Designing a minibinder against a VOC domain-containing protein

The target is a VOC domain-containing protein with the sequence: MSDQTGAAPQGYTTVAPWVVTDDTGAFLDFVTQVFGGEEVSRVRTEDGLIGHGEIRIGDTVVLAFDRRAEWPAMPSLLRVFVPDADLAFSRAVAVGSQIVTPVANDAFGCRGGRVKDPFGNIWWVVGRVEEVSEDEMWKRLQEPTYAEVMRVAQETLDAELGGRAGGRAGGRSSAPIRTTE

The starting minibinder is: GRYRVPGFEIEAPRVKRLPLRQLKQLIFDATQNHGVALSDRRVANAAIPDDIDISDDDVEELD

The predicted pose of the binder on its target:
Amino acid sequence: MSDQTGAAPQGYTTVAPWVVTDDTGAFLDFVTQVFGGEEVSRVRTEDGLIGHGEIRIGDTVVLAFDRRAEWPAMPSLLRVFVPDADLAFSRAVAVGSQIVTPVANDAFGCRGGRVKDPFGNIWWVVGRVEEVSEDEMWKRLQEPTYAEVMRVAQETLDAELGGRAGGRAGGRSSAPIRTTE
Amino acid sequence: GRYRVPGFEIEAPRVKRLPLRQLKQLIFDATQNHGVALSDRRVANAAIPDDIDISDDDVEELD
């Protein structure tokens, strides 16, 4: 990043996540507990809401603030690289996250999955655990176990974002993927 | 540190003493995200963080 006029300040990325949530204080605490985030600041206004908060995860500062009551819910989709996906998942579940995609090893040398935090944001949690050559990756993509991991990842996200019966099919006439209770 | 300024309470736990300019930036950012009623004209009329007319004497350190 540049420290010149017109560039982001030192320590900030050119594009930053900007999360609106019902409880920014709890969101910042969640990121601290689950991802080892380092809180930069929180600003509470006279109405008791948090109007601005900042937390650093690795090289990225995430911005957050409280949703006004008249706004629609606007949860975020975020990908986070972590040293240990199993640990991050365990921590996330311990503080109330829902598992969207179970943790698994994929064909690309990553171990991860997806959680929905208590505020509705979906975190794609990824640990890079293995270097995989291109040849080995293509071999793995043909194996039923890795193909199943990919299918589960695609179907679980679609089910979560599309809901139950009535979700859209991607331009086909086929019925949408159904979820079970 | 923790700070009270008229209309705001600010926590910056990884910095012992937050410079006044950074306090103004945080206050400004909060006002841009929320259109809350502001009782202090020194903040309500600011077009940029530097325009916020708050001195060190307006800052109560809470820790």
């Amino acid at each position: 990043m540049s420290d010149q006029t017109g560039a982001a300040p030192q320590g900030y990325t050119t594009v930053a996540p900007w999360v609106v949530t019902d409880d920014t204080g709890a969101f910042l605490d969640f990121v601290t507990q689950v991802f080892g985030g380092e809180e930069v600041s929180r600003v509470r206004t006279e109405d008791g809401l948090i109007g601005h908060g900042e937390i650093r995860i690795g090289d990225t500062v995430v911005l957050a603030f409280d949703r006004r009551a008249e706004w629609p819910a606007m949860p975020s989709l975020l990908r986070v690289f972590v040293p240990d996906a199993d640990l991050a998942f365990s921590r996330a579940v311990a503080v109330g996250s829902q598992i969207v995609t179970p943790v698994a090893n994929d064909a690309f040398g990553c171990r991860g999955g997806r959680v929905k935090d208590p505020f509705g944001n979906i975190w794609w949690v990824v640990g890079r655990v293995e270097e995989v050559s291109e040849d080995e990756m293509w071999k793995r993509l043909q194996e039923p176990t890795y193909a199943e991991v990919m299918r589960v990842a695609q179907e679980t996200l679609d089910a979560e974002l599309g809901g139950r019966a009535g979700g859209r099919a991607g331009g086909r006439s086929s019925a949408p993927i159904r979820t079970t209770e | 540190g923790r700070y009270r300024v008229p209309g705001f309470e600010i926590e910056a736990p990884r910095v012992k003493r937050l410079p006044l300019r950074q306090l103004k930036q945080l206050i400004f950012d909060a006002t841009q995200n929320h259109g809350v009623a502001l009782s202090d004209r020194r903040v309500a009329n600011a077009a940029i963080p530097d325009d916020i007319d708050i001195s060190d004497d307006d800052v109560e350190e809470l820790d």

Every structure and outcome here is a computed prediction, and none has been checked by experiment.

The first candidate is Gly7→Pro/Glu9→Gln, and its predicted binding goes down sharply from the starting design, our initial incumbent. Both positions originally make backbone hydrogen bonds, binder Gly7 with target Glu46 and binder Glu9 with target Arg44. Proline has no amide hydrogen and restricts the backbone, so it may disturb this pairing. However, the candidate cannot be placed reliably on the target, and the two replacements cannot be judged separately.

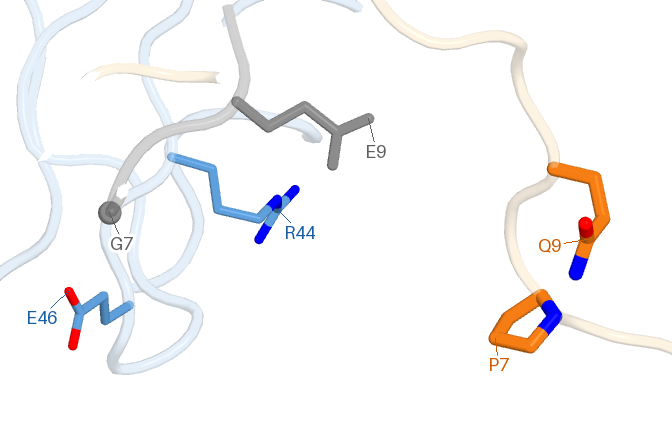
Gly7→Pro/Glu9→Gln laid onto the earlier pose near target Arg44 and Glu46, with old side chains gray, new ones orange and target residues blue. In every panel, a dashed line is a polar contact in that particular model; a bond that most other predictions lack is treated as absent in the text.

The Ala37→Leu change is predicted to be neutral for binding. This binder loop position only grazes target Glu46 with either side chain, so the extra hydrophobic bulk seems to find little to cover. The incumbent stays.

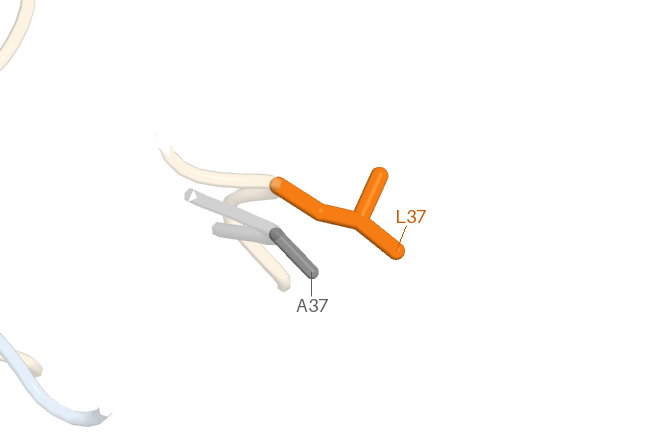
Ala37→Leu, with no target residue near enough to draw.

The binder bearing Ile10→Glu/Pro13→Tyr/Asp29→Asn falls far short of the incumbent in predicted binding. In the incumbent, strand residue Ile10 packs against target Val43, loop residue Pro13 against target Glu39, and helix residue Asp29 against target His52, close to the like-charged Glu54. The candidate has no dependable pose to compare. Putting a carboxylate against a valine is a plausible cost, though any of the three replacements could contribute.

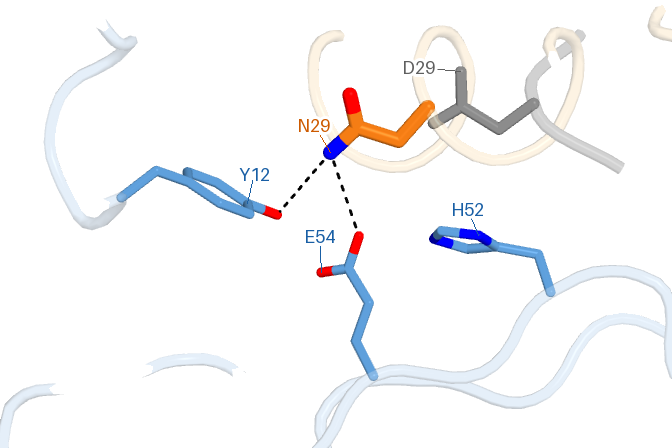
Asp29→Asn with target Tyr12, His52 and Glu54.

For Glu11→Leu/Asn33→Gln, predicted binding drops steeply, and the binding mode becomes uncertain. Binder Glu11 lies near the like-charged target Glu39, but it also rests against target Arg42 and shares a backbone hydrogen bond with it. On the helix, binder Asn33 hydrogen-bonds to the backbone of target Gly51 and touches Phe65. Leucine may suit an arginine neighbor less well, or the longer glutamine may overshoot its partner.

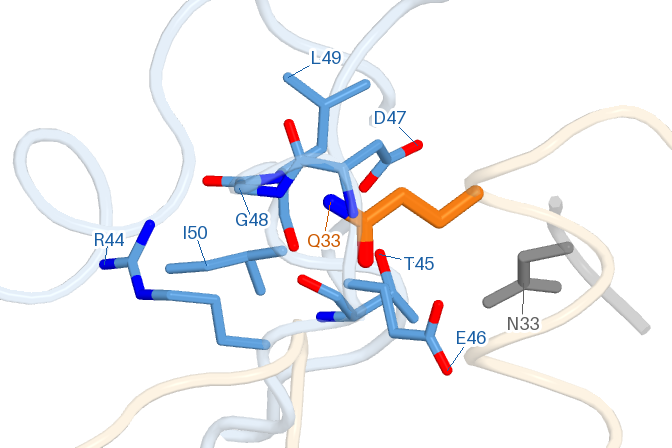
Asn33→Gln laid onto the earlier pose, with target residues Arg44 through Ile50.

The Phe8→Leu change hurts predicted binding. The phenylalanine, on the binder's second strand, covers target Val43 and Thr45. Leucine is also hydrophobic but offers less surface, which may matter in this particular design. With no trustworthy pose for the candidate, that remains an inference.

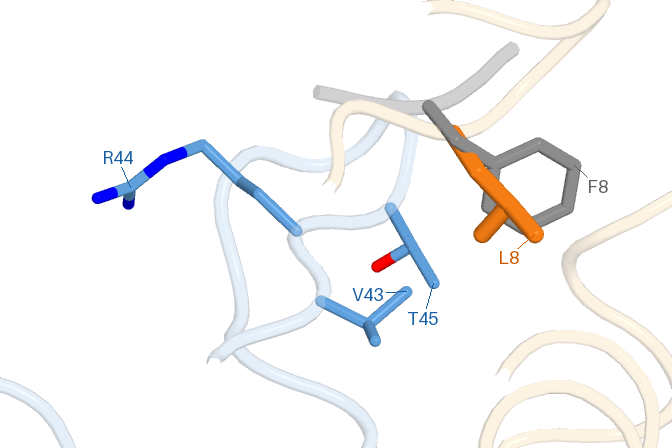
Phe8→Leu with target Val43, Arg44 and Thr45.

The binder bearing Phe8→Leu/Leu26→Gln is predicted to underperform the incumbent by a wide margin, and its placement is also unresolved. Binder Leu26 reaches from the helix to target Ser41 and Val43, so both replacements alter side chains that cover Val43. The loss exceeds that of Phe8→Leu alone, suggesting that a polar amide is a poor substitute for Leu26 here. The starting design remains the incumbent.

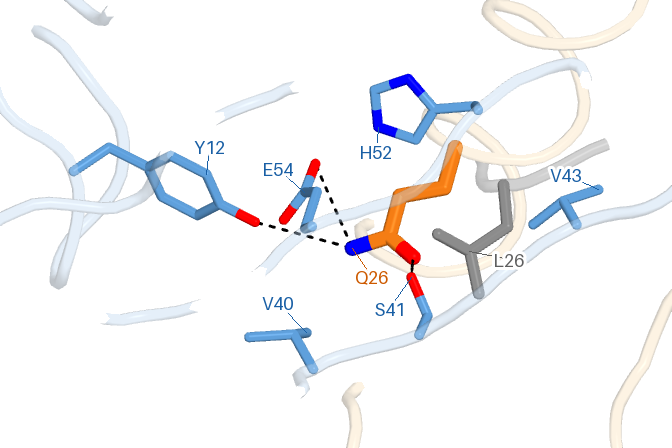
Leu26→Gln with target Tyr12, Val40, Ser41, Val43, His52 and Glu54.

With Gln25→Arg/Asp50→Ser, predicted binding goes up. Binder Gln25 has no lasting contact, whereas arginine at this helix position forms a salt bridge with target Glu54 and a hydrogen bond with target Tyr12. Nearby, binder Leu26 shifts from target Ser41 and Val43 to Glu54, and binder Glu11 gains a backbone hydrogen bond to Ser41. Binder position 50 makes no steady contact in either form. The long, positive arginine is the likelier cause, although removing an aspartate could also help against an acidic surface. This candidate becomes the incumbent.

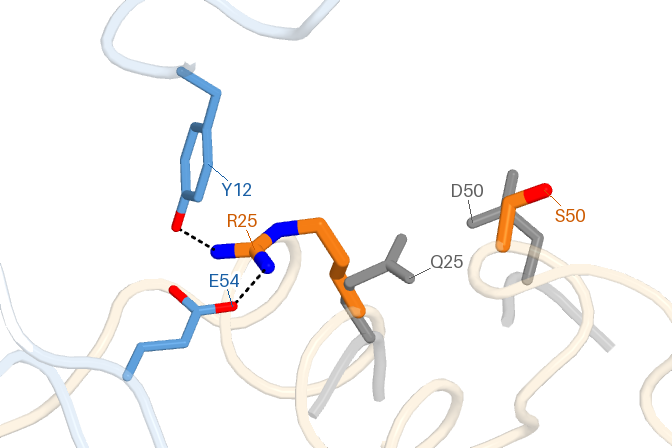
Gln25→Arg/Asp50→Ser with target Tyr12 and Glu54.

The Pro6→Ala/Leu38→Ile/Ser39→Arg change helps predicted binding. In the binder loop after the helix, Ser39 hydrogen-bonds to target Glu46, and arginine turns that contact into a salt bridge. Binder positions 6 and 38 have no consistent contact before or after, and binder Gly7 loses its backbone bond to Glu46. Charge pairing is a reasonable explanation for the gain, but the arginine is not tested alone. All three replacements carry forward.

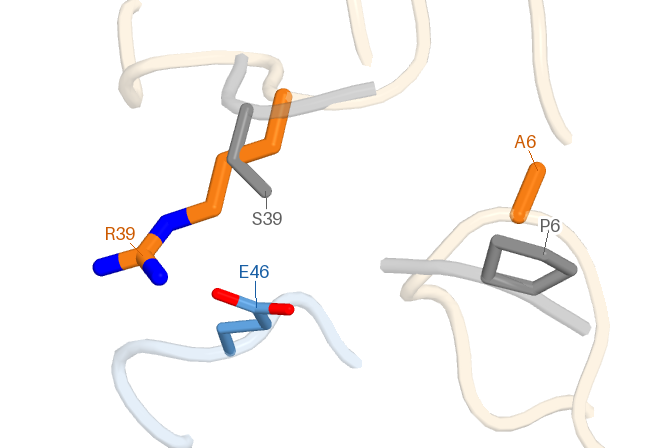
Ser39→Arg and Pro6→Ala with target Glu46.

The binder bearing Phe8→Leu/Asp29→Glu outperforms the incumbent in the prediction and takes its place. Binder Leu8 keeps the contact with target Val43 but gives up Thr45. Binder Glu29 still lies against target His52, and its longer side chain avoids the close approach to Glu54. Binder His34 adds packing against target Asp66 and Arg68, and binder Leu26 returns from Glu54 to Ser41. The binder also loses the Glu11 bond to target Ser41 and a Val36 contact with target Asp47.

Remember that Phe8→Leu alone lowered predicted binding in the starting design. Glu29 may outweigh that cost, or the replacements adopted since may make leucine acceptable. A replacement's effect can depend on the sequence around it.

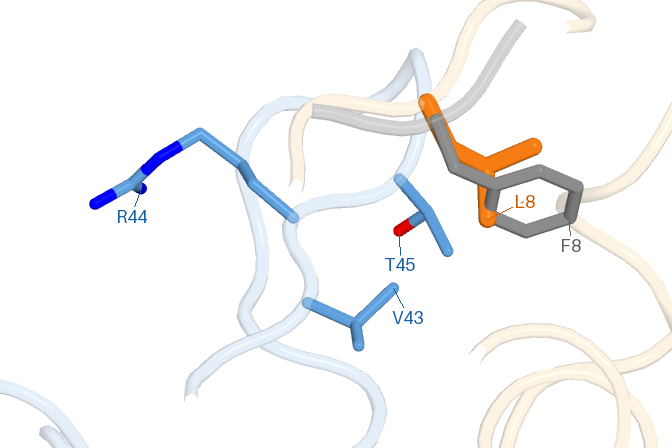
Phe8→Leu with target Val43, Arg44 and Thr45.

For Arg14→Asn/Gly35→Pro/Ala37→Leu, predicted binding goes down, so the incumbent holds. Binder Arg14, in a loop, forms a salt bridge with target Glu38, and asparagine trades this for a hydrogen bond to the backbone of target Glu39. Binder position 37 touches target Asp47 as either alanine or leucine. Position 35 has no stable contact, but proline there could constrain the loop just after His34. The contacts alone do not identify the cause.

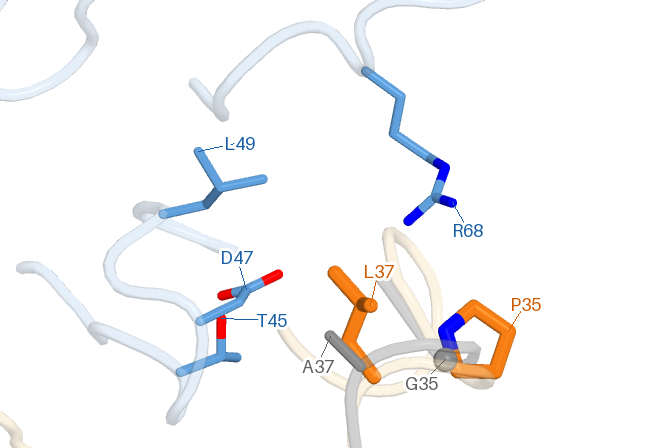
Ala37→Leu and Gly35→Pro with target Thr45, Asp47, Leu49 and Arg68.

The Ala37→Leu/Glu61→Val change leaves predicted binding about the same. Binder Leu37 rests against target Arg68, where the alanine touched Asp47, and binder Leu8 picks up target Thr45. Position 61, near the binder's end, makes no regular contact. Exchanging one loop contact for another apparently gains nothing, and neither replacement is kept.

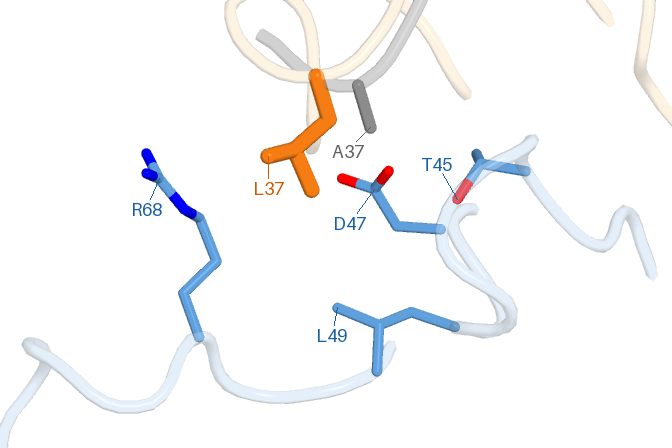
Ala37→Leu with target Thr45, Asp47, Leu49 and Arg68.

The binder bearing Gly1→Ala/Ala37→Leu is predicted to perform like the incumbent, which stays. Binder Leu37 again moves from target Asp47 to Arg68, while the binder's first residue has no lasting hold on the target in either form. Position 37 seems to have room for leucine without rewarding it.

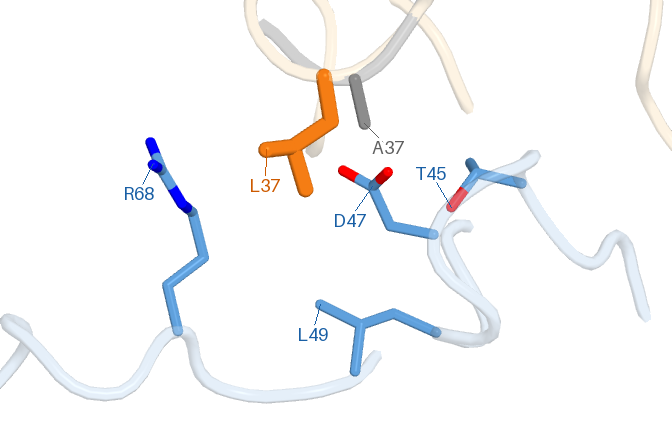
Ala37→Leu beside target Thr45, Asp47, Leu49 and Arg68.

With Arg14→Asn alone, predicted binding stays put, and the replacement is not adopted. The salt bridge to target Glu38 again gives way to a hydrogen bond with the Glu39 backbone, while binder Leu8 gains target Thr45 and binder Glu11 bonds to target Ser41. The new contacts may compensate, or the salt bridge may contribute little. Since Arg14→Asn and Ala37→Leu each appear tolerated, suspicion for the loss when they accompanied Gly35→Pro falls on the proline, though an effect of the combination remains possible.

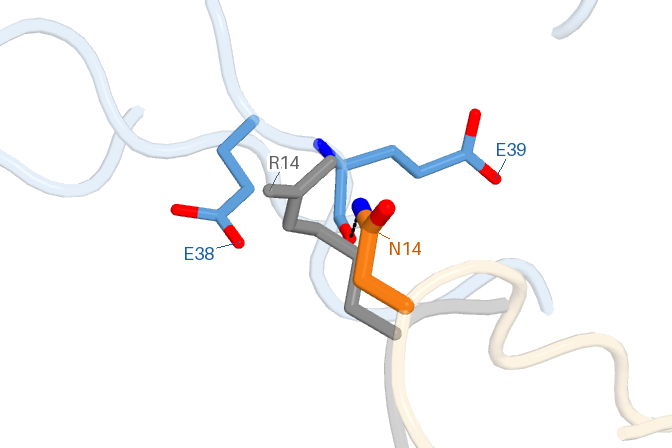
Arg14→Asn with target Glu38 and Glu39.

The Ala37→Glu change hurts predicted binding and is discarded. Binder Ala37 sits against target Asp47, whereas glutamate keeps no steady contact. Binder His34 also loses its packing against target Leu49, Gly51 and Asp66, picking up Trp71 instead. A likely reading is that the acidic Glu46 and Asp47 of the target repel the new carboxylate and displace the binder loop. That would explain why an uncharged leucine is tolerated at the same position.

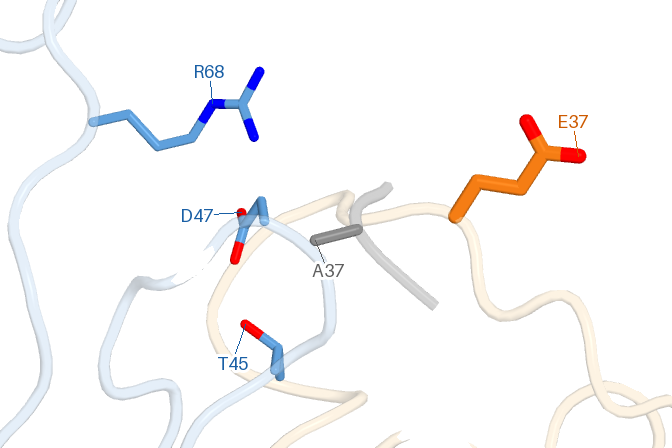
Ala37→Glu with target Thr45, Asp47 and Arg68.

The binder bearing Ile48→Ser outperforms the incumbent in predicted binding and replaces it. Neither side chain at this binder loop position consistently touches the target. Elsewhere, binder Arg39 gains a backbone hydrogen bond with target Glu46, while binder Glu29 comes close to the like-charged target Glu54. The gain belongs to this single replacement, but the contacts do not fully explain it. The smaller, polar serine may let the binder's loop settle differently.

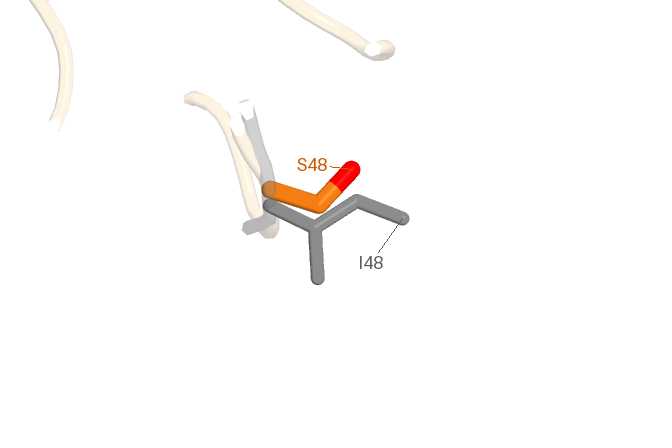
Ile48→Ser, with no target residue close enough to show.

For Val15→Ala/Gln22→Glu/Ala37→Leu, predicted binding is essentially unchanged. Binder positions 15 and 22 make no persistent contact before or after. Binder Ala37 only brushes target Thr45, Glu46, Asp47 and Arg68, and leucine settles against Arg68, once more without evident benefit. The incumbent stays.

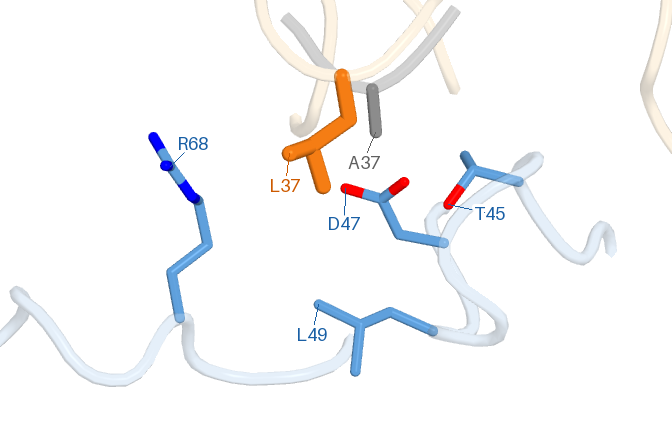
Ala37→Leu near target Thr45, Asp47, Leu49 and Arg68.

The best design therefore carries Pro6→Ala/Phe8→Leu/Gln25→Arg/Asp29→Glu/Leu38→Ile/Ser39→Arg/Ile48→Ser/Asp50→Ser. It is predicted to bind far better than the starting design, with a confidently modelled interface.

Its sequence is: GRYRVAGLEIEAPRVKRLPLRQLKRLIFEATQNHGVAIRDRRVANAASPSDIDISDDDVEELD

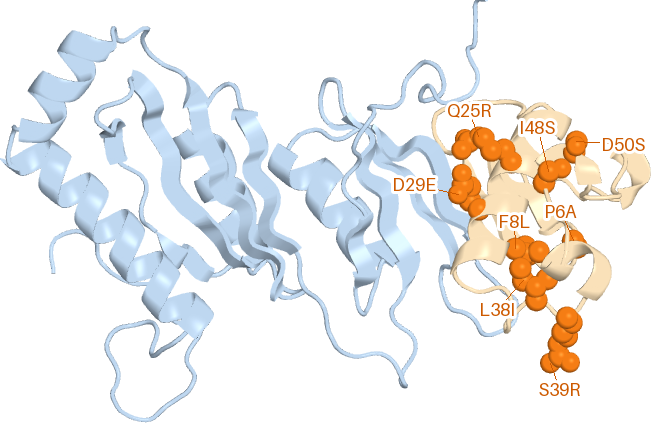
The final complex, with the target pale blue, the binder pale orange and side chains that differ from the start as orange spheres.

The predictions favor a binder that pairs a strand with target Arg42 and Arg44, through the backbone of binder Glu11 and Glu9, and covers target Val43 with nonpolar side chains at binder positions 8, 10 and 30. Position 8 can be leucine in the final context, although phenylalanine does better in the starting one. Along the helix, the favored design has Leu26 against target Ser41, Glu29 against His52, and the short amide of Asn33 bonding to the Gly51 backbone. Binder His34 follows, lying against target Leu49, Gly51, Asp66 and Arg68.

Around this core, the predictions favor arginines that reach the target's acidic residues, binder Arg25 for Glu54 and Arg39 for Glu46, though each arrives with other replacements. They also favor serine over isoleucine at binder position 48. Binder position 14 accepts arginine or asparagine, and position 37 accepts alanine or leucine. They argue against glutamate at 37 and, on less direct evidence, against polar side chains at 10 and 26, proline at 7 or 35, and replacing Glu11 and Asn33 together.